Minibinder variants against DNA breaking-rejoining protein

Target, DNA breaking-rejoining protein: MTKWIGAVLGAGLALVAQGAAAQQSEDVSFAPGNYGTMITGMIVGHEYRDYRLGAQAGQELFVDLKVTQTDGFGIAYLNILPPGSDDVAIYVGSMDEDSTETVPLPEDGTYTIRVYLMGNDRDAGASVSYAIDVSIQ

Starting binder: QRFRGEEVSAEEFEEVLRELQEVLGADSPDDALEMAREGRDPNIEAVATSDYMTAAVEFLNPDGDQVIIRIKIDFRTGKYYVRRRRRRKAA

In silico complex, binder last:
């Protein structure tokens, strides 16, 4: 086996498993007749926030994360976790230089959008406020 | 997941690995790549499959800016890709 082969999810996911930061979670719903909404929030340092939404296989989830205020560098990302996952993601935002993506959804069920900080903002305890445009088609 | 970095030569990729070696405190460019691929630092995010590996390494440079270096190796084609971005602290 070459040293390049192995499925390893990065440190961003490990940071939320054992840190002192509080985990917060909330459900996302769309108004009747709507396919999207805007989520706002704020996280500090090692904190992360989970936003859960239901979807069906074959749908596509659009996300667009913007930092709206910070005392740091604005190093915020989001991951999208498939139903039943607490860790493994189908979209890893830290690997994408744009914070805008349309992600195909392979399963029926509840998906998680996990917002987190990396780099100096995480390590120095910076405050980052954000807005996420979310839609499902 | 799409990688939006530019294709680089093997020589250019090695130069990036020498930079990551210094950033990560690795013993060699090969060790730096292994550290990146395995996510062996809180500032590394990595994904690897049999077809490719990608990693994002974030660090604070001497000027006080946050730097992100993203790399990819496509094992099927043998091609290397790099993307570099810099963020300044909010005013």
């Amino acid at each position: 086996m070459t040293k390049w082969i192995g499925a390893v999810l990065g440190a961003g996911l490990a940071l939320v498993a054992q840190g002192a930061a509080a985990q917060q979670s909330e459900d996302v719903s769309f108004a009747p007749g709507n396919y999207g909404t805007m989520i706002t929030g704020m996280i500090v340092g090692h904190e992360y926030r989970d936003y859960r939404l239901g979807a069906q296989a074959g749908q596509e989830l659009f996300v667009d994360l913007k930092v709206t205020q910070t005392d740091g560098f604005g190093i915020a990302y989001l991951n999208i976790l498939p139903p039943g996952s607490d860790d493994v993601a189908i979209y890893v935002g830290s690997m994408d230089e744009d914070s805008t993506e349309t992600v195909p959804l392979p399963e029926d069920g509840t998906y998680t959008i996990r917002v987190y900080l990396m780099g100096n903002d995480r390590d120095a305890g910076a405050s980052v406020s954000y807005a996420i445009d979310v839609s499902i088609q | 997941q799409r990688f939006r970095g530019e294709e680089v030569s093997a020589e250019e990729f090695e130069e990036v690995l020498r930079e990551l070696q210094e950033v990560l405190g690795a013993d060699s460019p090969d060790d730096a790549l292994e550290m990146a691929r395995e996510g062996r630092d809180p500032n590394i995010e990595a994904v690897a499959t049999s077809d490719y590996m990608t990693a994002a390494v974030e660090f604070l440079n001497p000027d006080g800016d946050q730097v992100i270096i993203r790399i990819k190796i496509d094992f099927r084609t043998g091609k290397y890709y790099v993307r570099r971005r810099r963020r300044r602290k909010a005013a």

All structures and binding effects described here are predicted by computation, and none is measured in the laboratory.

1. Q1→M + N43→S + T54→Q. Binder Q1 lies against target Y91 and V92 and hydrogen-bonds to the V92 backbone, N43 bonds to target R122, and T54 grazes target M95. Predicted binding is about unchanged, so the start remains the working design. M1 trades its hydrogen bond for contact with target M95, S43 has no lasting partner, and Q54 still only grazes M95. Gains and losses may cancel.

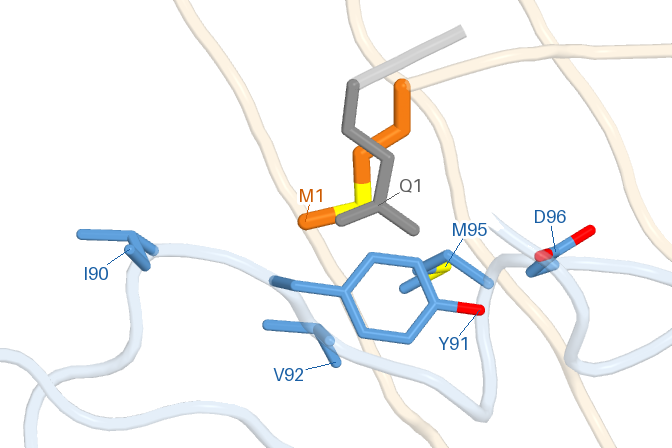
Q1→M near target Y91, V92 and M95, with the old side chain in gray, the new one in orange and target residues in blue. Here and below, any dashes link polar atoms that lie close in one sampled model; the text follows the consensus of the predictions, so the two can differ.

2. R88→K. This binder loop arginine only brushes target F73. The substitution makes no appreciable difference to predicted binding and is not kept. Lysine keeps both the positive charge and the faint contact, which probably explains the tie.

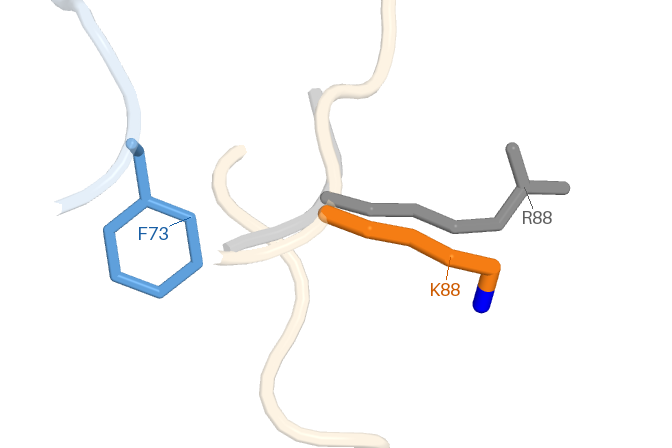
R88→K beside target F73.

3. S50→W + M53→L + A90→H. Binder S50 and M53 have no stable target contacts, while A90 rests on target T70 and shares a backbone hydrogen bond with target G72. The variant is predicted to weaken binding and is dropped. It yields no reliable model of the complex, so the loss cannot be traced to a particular substitution.

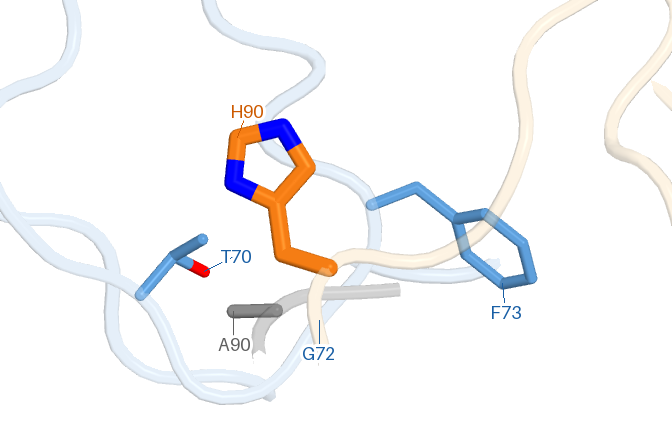
A90→H with target T70, G72 and F73.

4. R37→Y. R37 sits in the binder's second helix and makes no consistent contact with the target. Tyrosine here is predicted to weaken binding, and arginine stays. The bound arrangement becomes uncertain, and the contacts do not explain why.

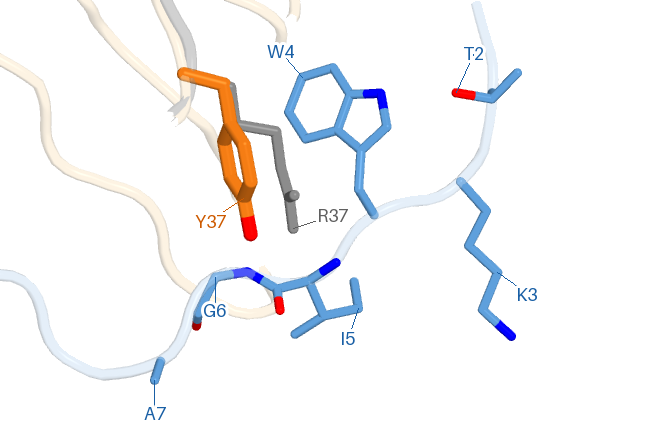
R37→Y with target residues T2 through A7.

5. Q66→H. From the binder's third strand, Q66 lies against target F73 and I75 and hydrogen-bonds to the backbone of target N120. Predicted binding weakens, so the working design keeps glutamine. The variant cannot be placed reliably on the target. A plausible reason is that the rigid histidine ring cannot reproduce the reach and bonding geometry of the flexible amide.

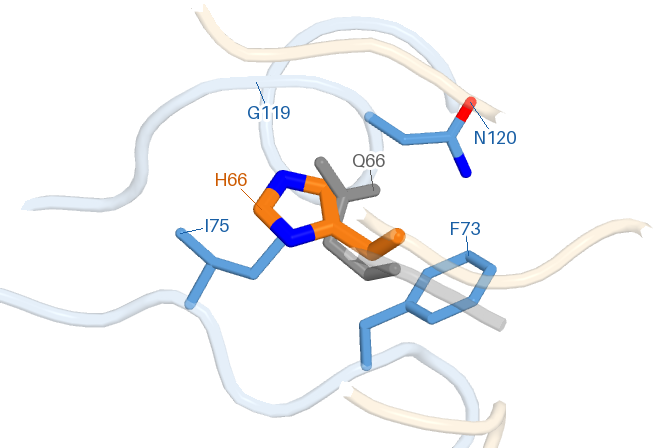
Q66→H among target F73, I75, G119 and N120.

6. A56→Y + F75→Y + K89→S. Binder A56, in the second strand, touches target M95, K89 lies along target G72 and F73, and F75 has no regular partner. Together the substitutions are predicted to weaken binding greatly and are discarded. No dependable bound structure emerges. Tyrosine may crowd target M95, and serine may be too short to cover target F73, but the variant does not separate these effects.

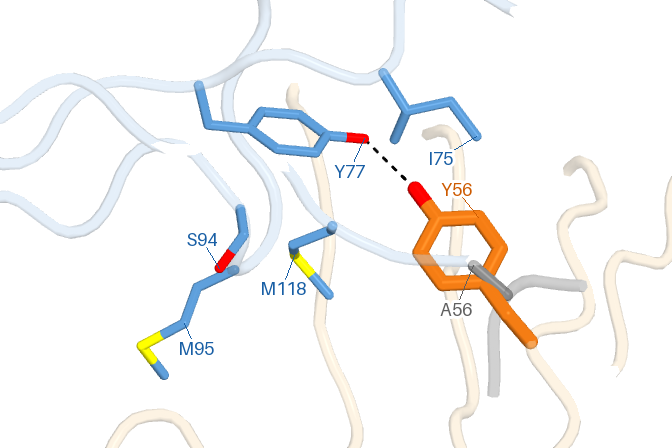
A56→Y near target Y77, S94, M95 and M118.

7. T54→M. T54, in the binder's second strand, scarcely reaches target M95. The substitution is predicted to strengthen binding greatly, and this variant becomes the working design. M54 now packs against target M95, as does binder Q1, while binder N43 and E45 gain hydrogen bonds to target D123 and Y116, respectively. Packing is lost between binder E58 and target Y77, and between binder A90 and target T70. A long nonpolar side chain probably suits the target methionine. Length alone seems insufficient, since the polar glutamine of variant 1 makes only glancing contact.

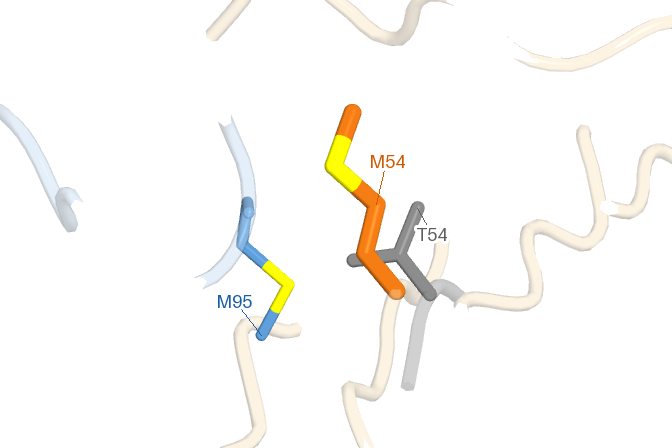
T54→M next to target M95.

8. N43→S. In the working design, this binder loop asparagine touches target G119 and hydrogen-bonds to its backbone and to target D123. Predicted binding holds about level, and N43 stays. Serine only skims target M118, but binder E58 and A90 regain their packing on target Y77 and T70. As in variant 1, the asparagine's hydrogen bonds appear dispensable.

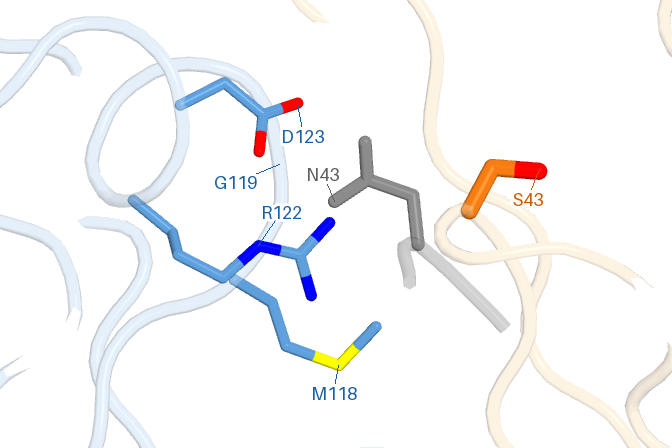
N43→S with target M118, G119, R122 and D123.

9. P42→Y. Binder P42 hydrogen-bonds through its backbone to target R122. The variant is predicted to bind about as well as the working design and is not adopted. Y42 keeps that bond and adds packing on target H46 and R122, while binder Q1 and E58 lose touch with target M95 and G119. A bond made by the backbone probably leaves some freedom in the side chain.

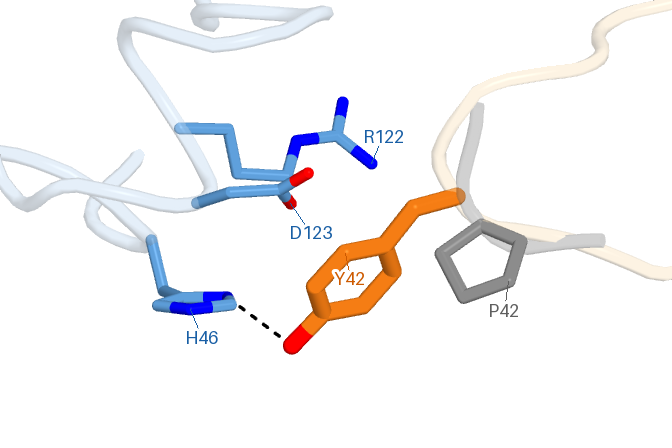
P42→Y near target H46, R122 and D123.

10. A48→L. A48 belongs to the binder's first strand and has no persistent target contact. Leucine is predicted to strengthen binding and joins M54 in the working design. It has no persistent contact either, and binder Q1 loses its contact with target M95, so the interface does not account for the gain. Leucine may favor the strand or improve packing within the binder.

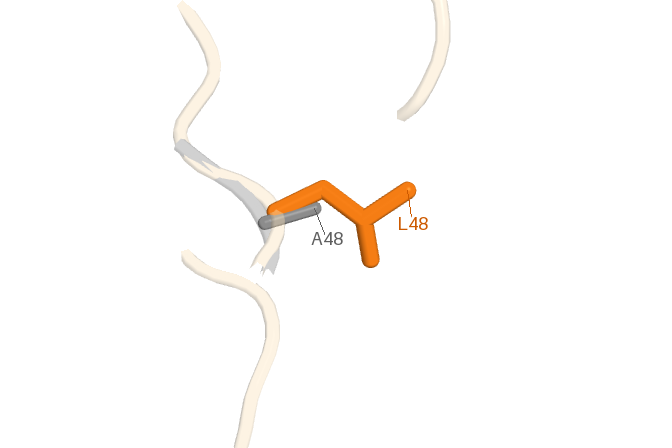
A48→L, with no target residue near enough to be drawn.

11. Q1→I. The binder's first residue lies against target Y91 and V92 and hydrogen-bonds to the V92 backbone. A large weakening of binding is predicted, and Q1 is retained. Isoleucine keeps only the packing on V92, and binder R4 loses its packing on target D98 and its bond to the target T100 backbone. Methionine also lacks the hydrogen bond yet is tolerated in variant 1, so the shorter, branched shape of isoleucine may be the greater problem.

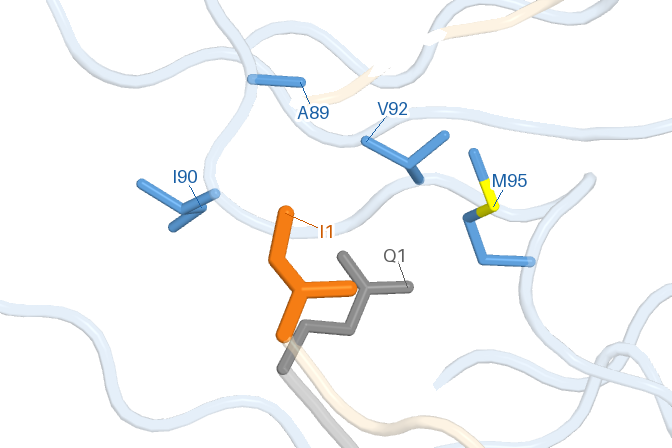
Q1→I near target I90, V92 and M95, with the old binder overlaid on the new pose.

12. R70→I + R83→V + R88→V. Binder R70 hydrogen-bonds to target Y77 and the S94 backbone and lies across target M95 and E97. Binder R83 forms a salt bridge with that same E97, and R88 brushes target F73. This variant is predicted to weaken binding sharply and is set aside. I70 keeps only the M95 contact, V83 loses hold of the target, and V88 remains marginal. Short nonpolar side chains probably leave target E97 without charged partners, although the individual costs are unresolved.

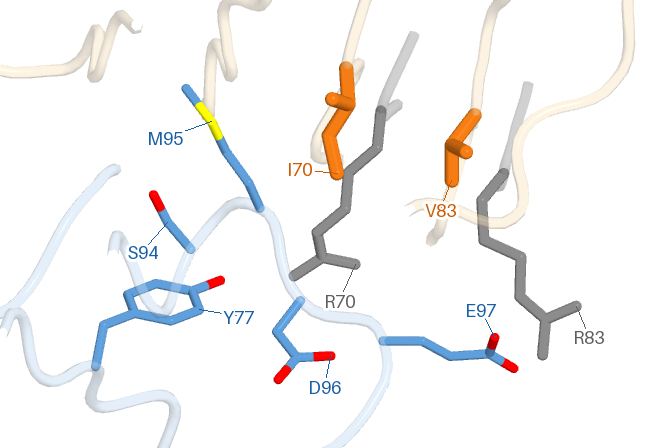
R70→I + R83→V facing target Y77, S94, M95 and E97.

13. R88→K. With M54 and L48 in place, binder R88 still only skirts target F73. Predicted binding is again essentially the same, and the working design stands. Lysine makes the same slight contact, suggesting that either basic residue serves here.

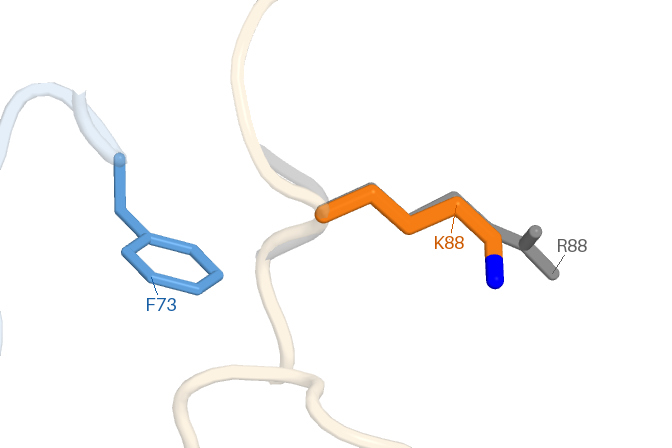
R88→K alongside target F73.

14. R2→P. Binder R2 forms a salt bridge with target E101. Proline is predicted to weaken binding and is not carried forward. P2 touches target Y91 and E101 but cannot pair with the charge. Binder Q1 shifts from target Y91 to M95, and R4 loses its bond to the target T100 backbone. Both the missing charge and a more constrained loop may contribute.

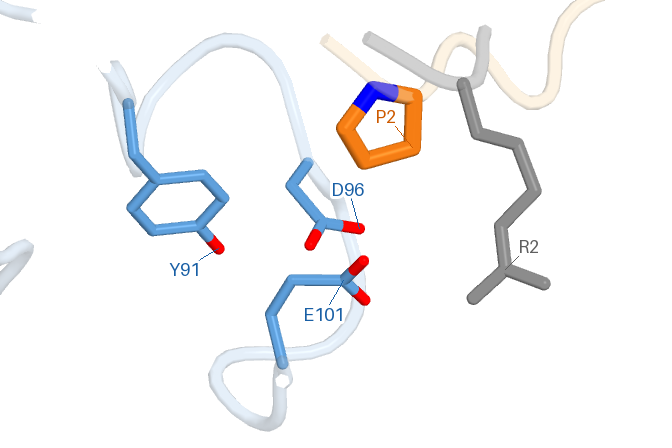
R2→P near target Y91, D96 and E101, with the old binder overlaid on the new pose.

15. R2→Y + D65→E + R70→M. Binder R2 pairs with target E101, D65 grazes target F73, and R70 engages target Y77, S94, M95 and E97. Predicted binding weakens greatly, and the variant is dropped. The binder shifts, with Y2 taking over the contacts of Q1 on target Y91 and V92. E65 stays peripheral, and M70 only just reaches target S94. Removing arginines from an acidic surface is a likely cause, though neither is tested alone here.

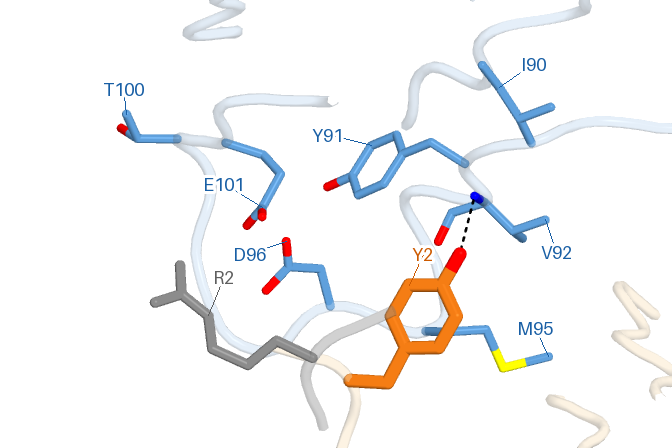
R2→Y with target Y91, V92, M95 and E101.

16. L60→P + R85→S + R88→K. Binder L60, in the second strand, rests on target F73 and N120. R85, in the fourth, lies against target E97, and R88 brushes target F73. The combination is predicted to strengthen binding and becomes the working design. P60 has no lasting target contact, and S85 and K88 make only light ones. However, binder E58 gains a hydrogen bond to the target N120 backbone, Q66 packs against that residue, and R70 forms a salt bridge with target E97, while binder N43 and E45 lose hydrogen bonds. The benefit may come from neighbors settling into better positions. R88→K is neutral alone, which points toward the other two substitutions without distinguishing them.

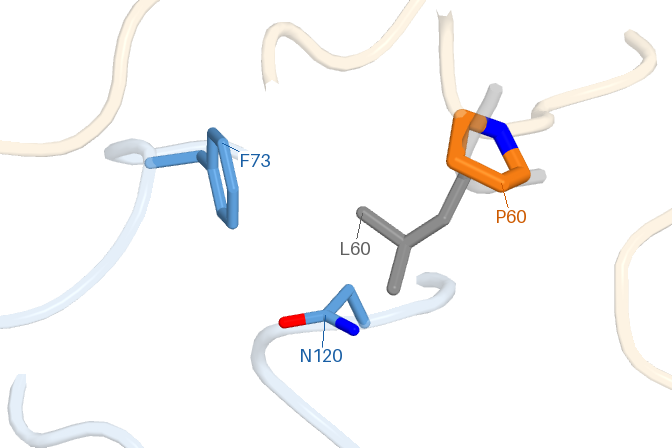
L60→P beside target F73 and N120.

17. E45→S + R70→Y + K89→R. Binder E45 touches target S94 and M118. R70 bonds to target Y77 and S94, covers M95 and pairs with E97, while binder K89 lies along target G72 and F73. The variant is predicted to weaken binding greatly and is not kept. In a shifted complex, S45 hydrogen-bonds to target S94 and R89 to the target D71 backbone, while Y70 retains only target M95. The new bonds probably cannot make up for the lost R70 network, though any of the substitutions may contribute.

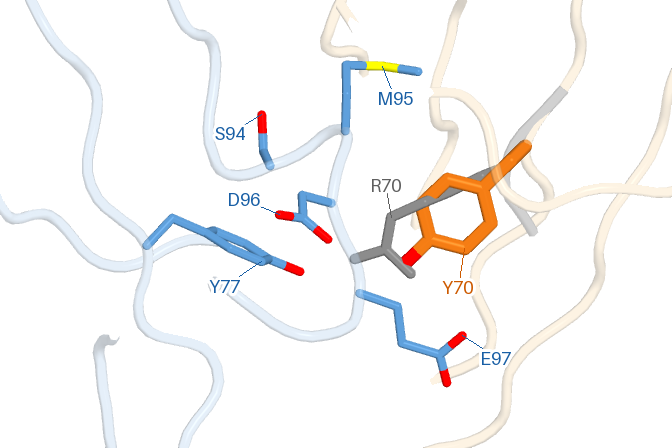
R70→Y facing target Y77, S94, M95 and E97.

The best design overall is variant 16, which carries A48→L + T54→M + L60→P + R85→S + R88→K and is predicted to bind far more strongly than the start.

Final binder: QRFRGEEVSAEEFEEVLRELQEVLGADSPDDALEMAREGRDPNIEAVLTSDYMMAAVEFPNPDGDQVIIRIKIDFRTGKYYVRRSRRKKAA

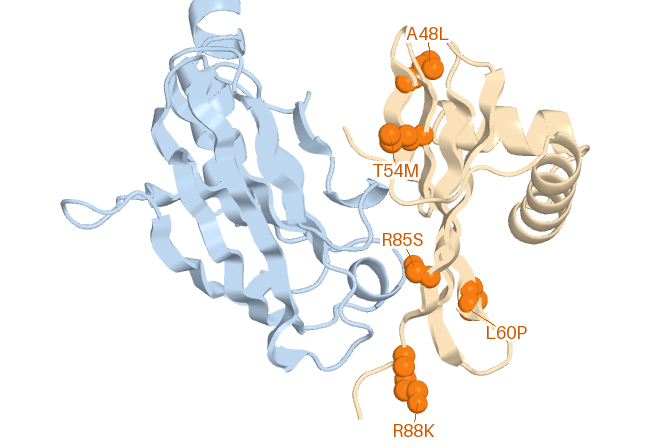
The final complex, with the target in pale blue, the binder in pale orange and side chains that differ from the start as orange spheres.

Against this target, the predictions favor nonpolar packing around target M95, supplied by binder V47, M54 and A56, with methionine at 54 giving the clearest gain. They also favor arginines facing the nearby acidic residues: binder R2 with target E101, R4 with target D96 and D98, and R70 and R83 with target E97. Every variant that replaces R70 is predicted to bind far more weakly, though each carries other substitutions. Glutamine is favored at binder positions 1 and 66, lying against target Y91 and V92 and against target F73, I75 and N120, respectively. Binder R87, K89 and A90 hold the target stretch from T70 to I75 through packing and hydrogen bonds to its backbone.

Leucine at binder position 48 and the combination containing P60 and S85 improve predicted binding with little direct contact, while positions 42, 43 and 88 tolerate the single substitutions tried. The predictions argue against isoleucine at 1, proline at 2, tyrosine at 37 and histidine at 66. Less certainly, because the evidence comes from combined substitutions, they also disfavor bulky rings at 56 or 90 and uncharged replacements for R70 and R83.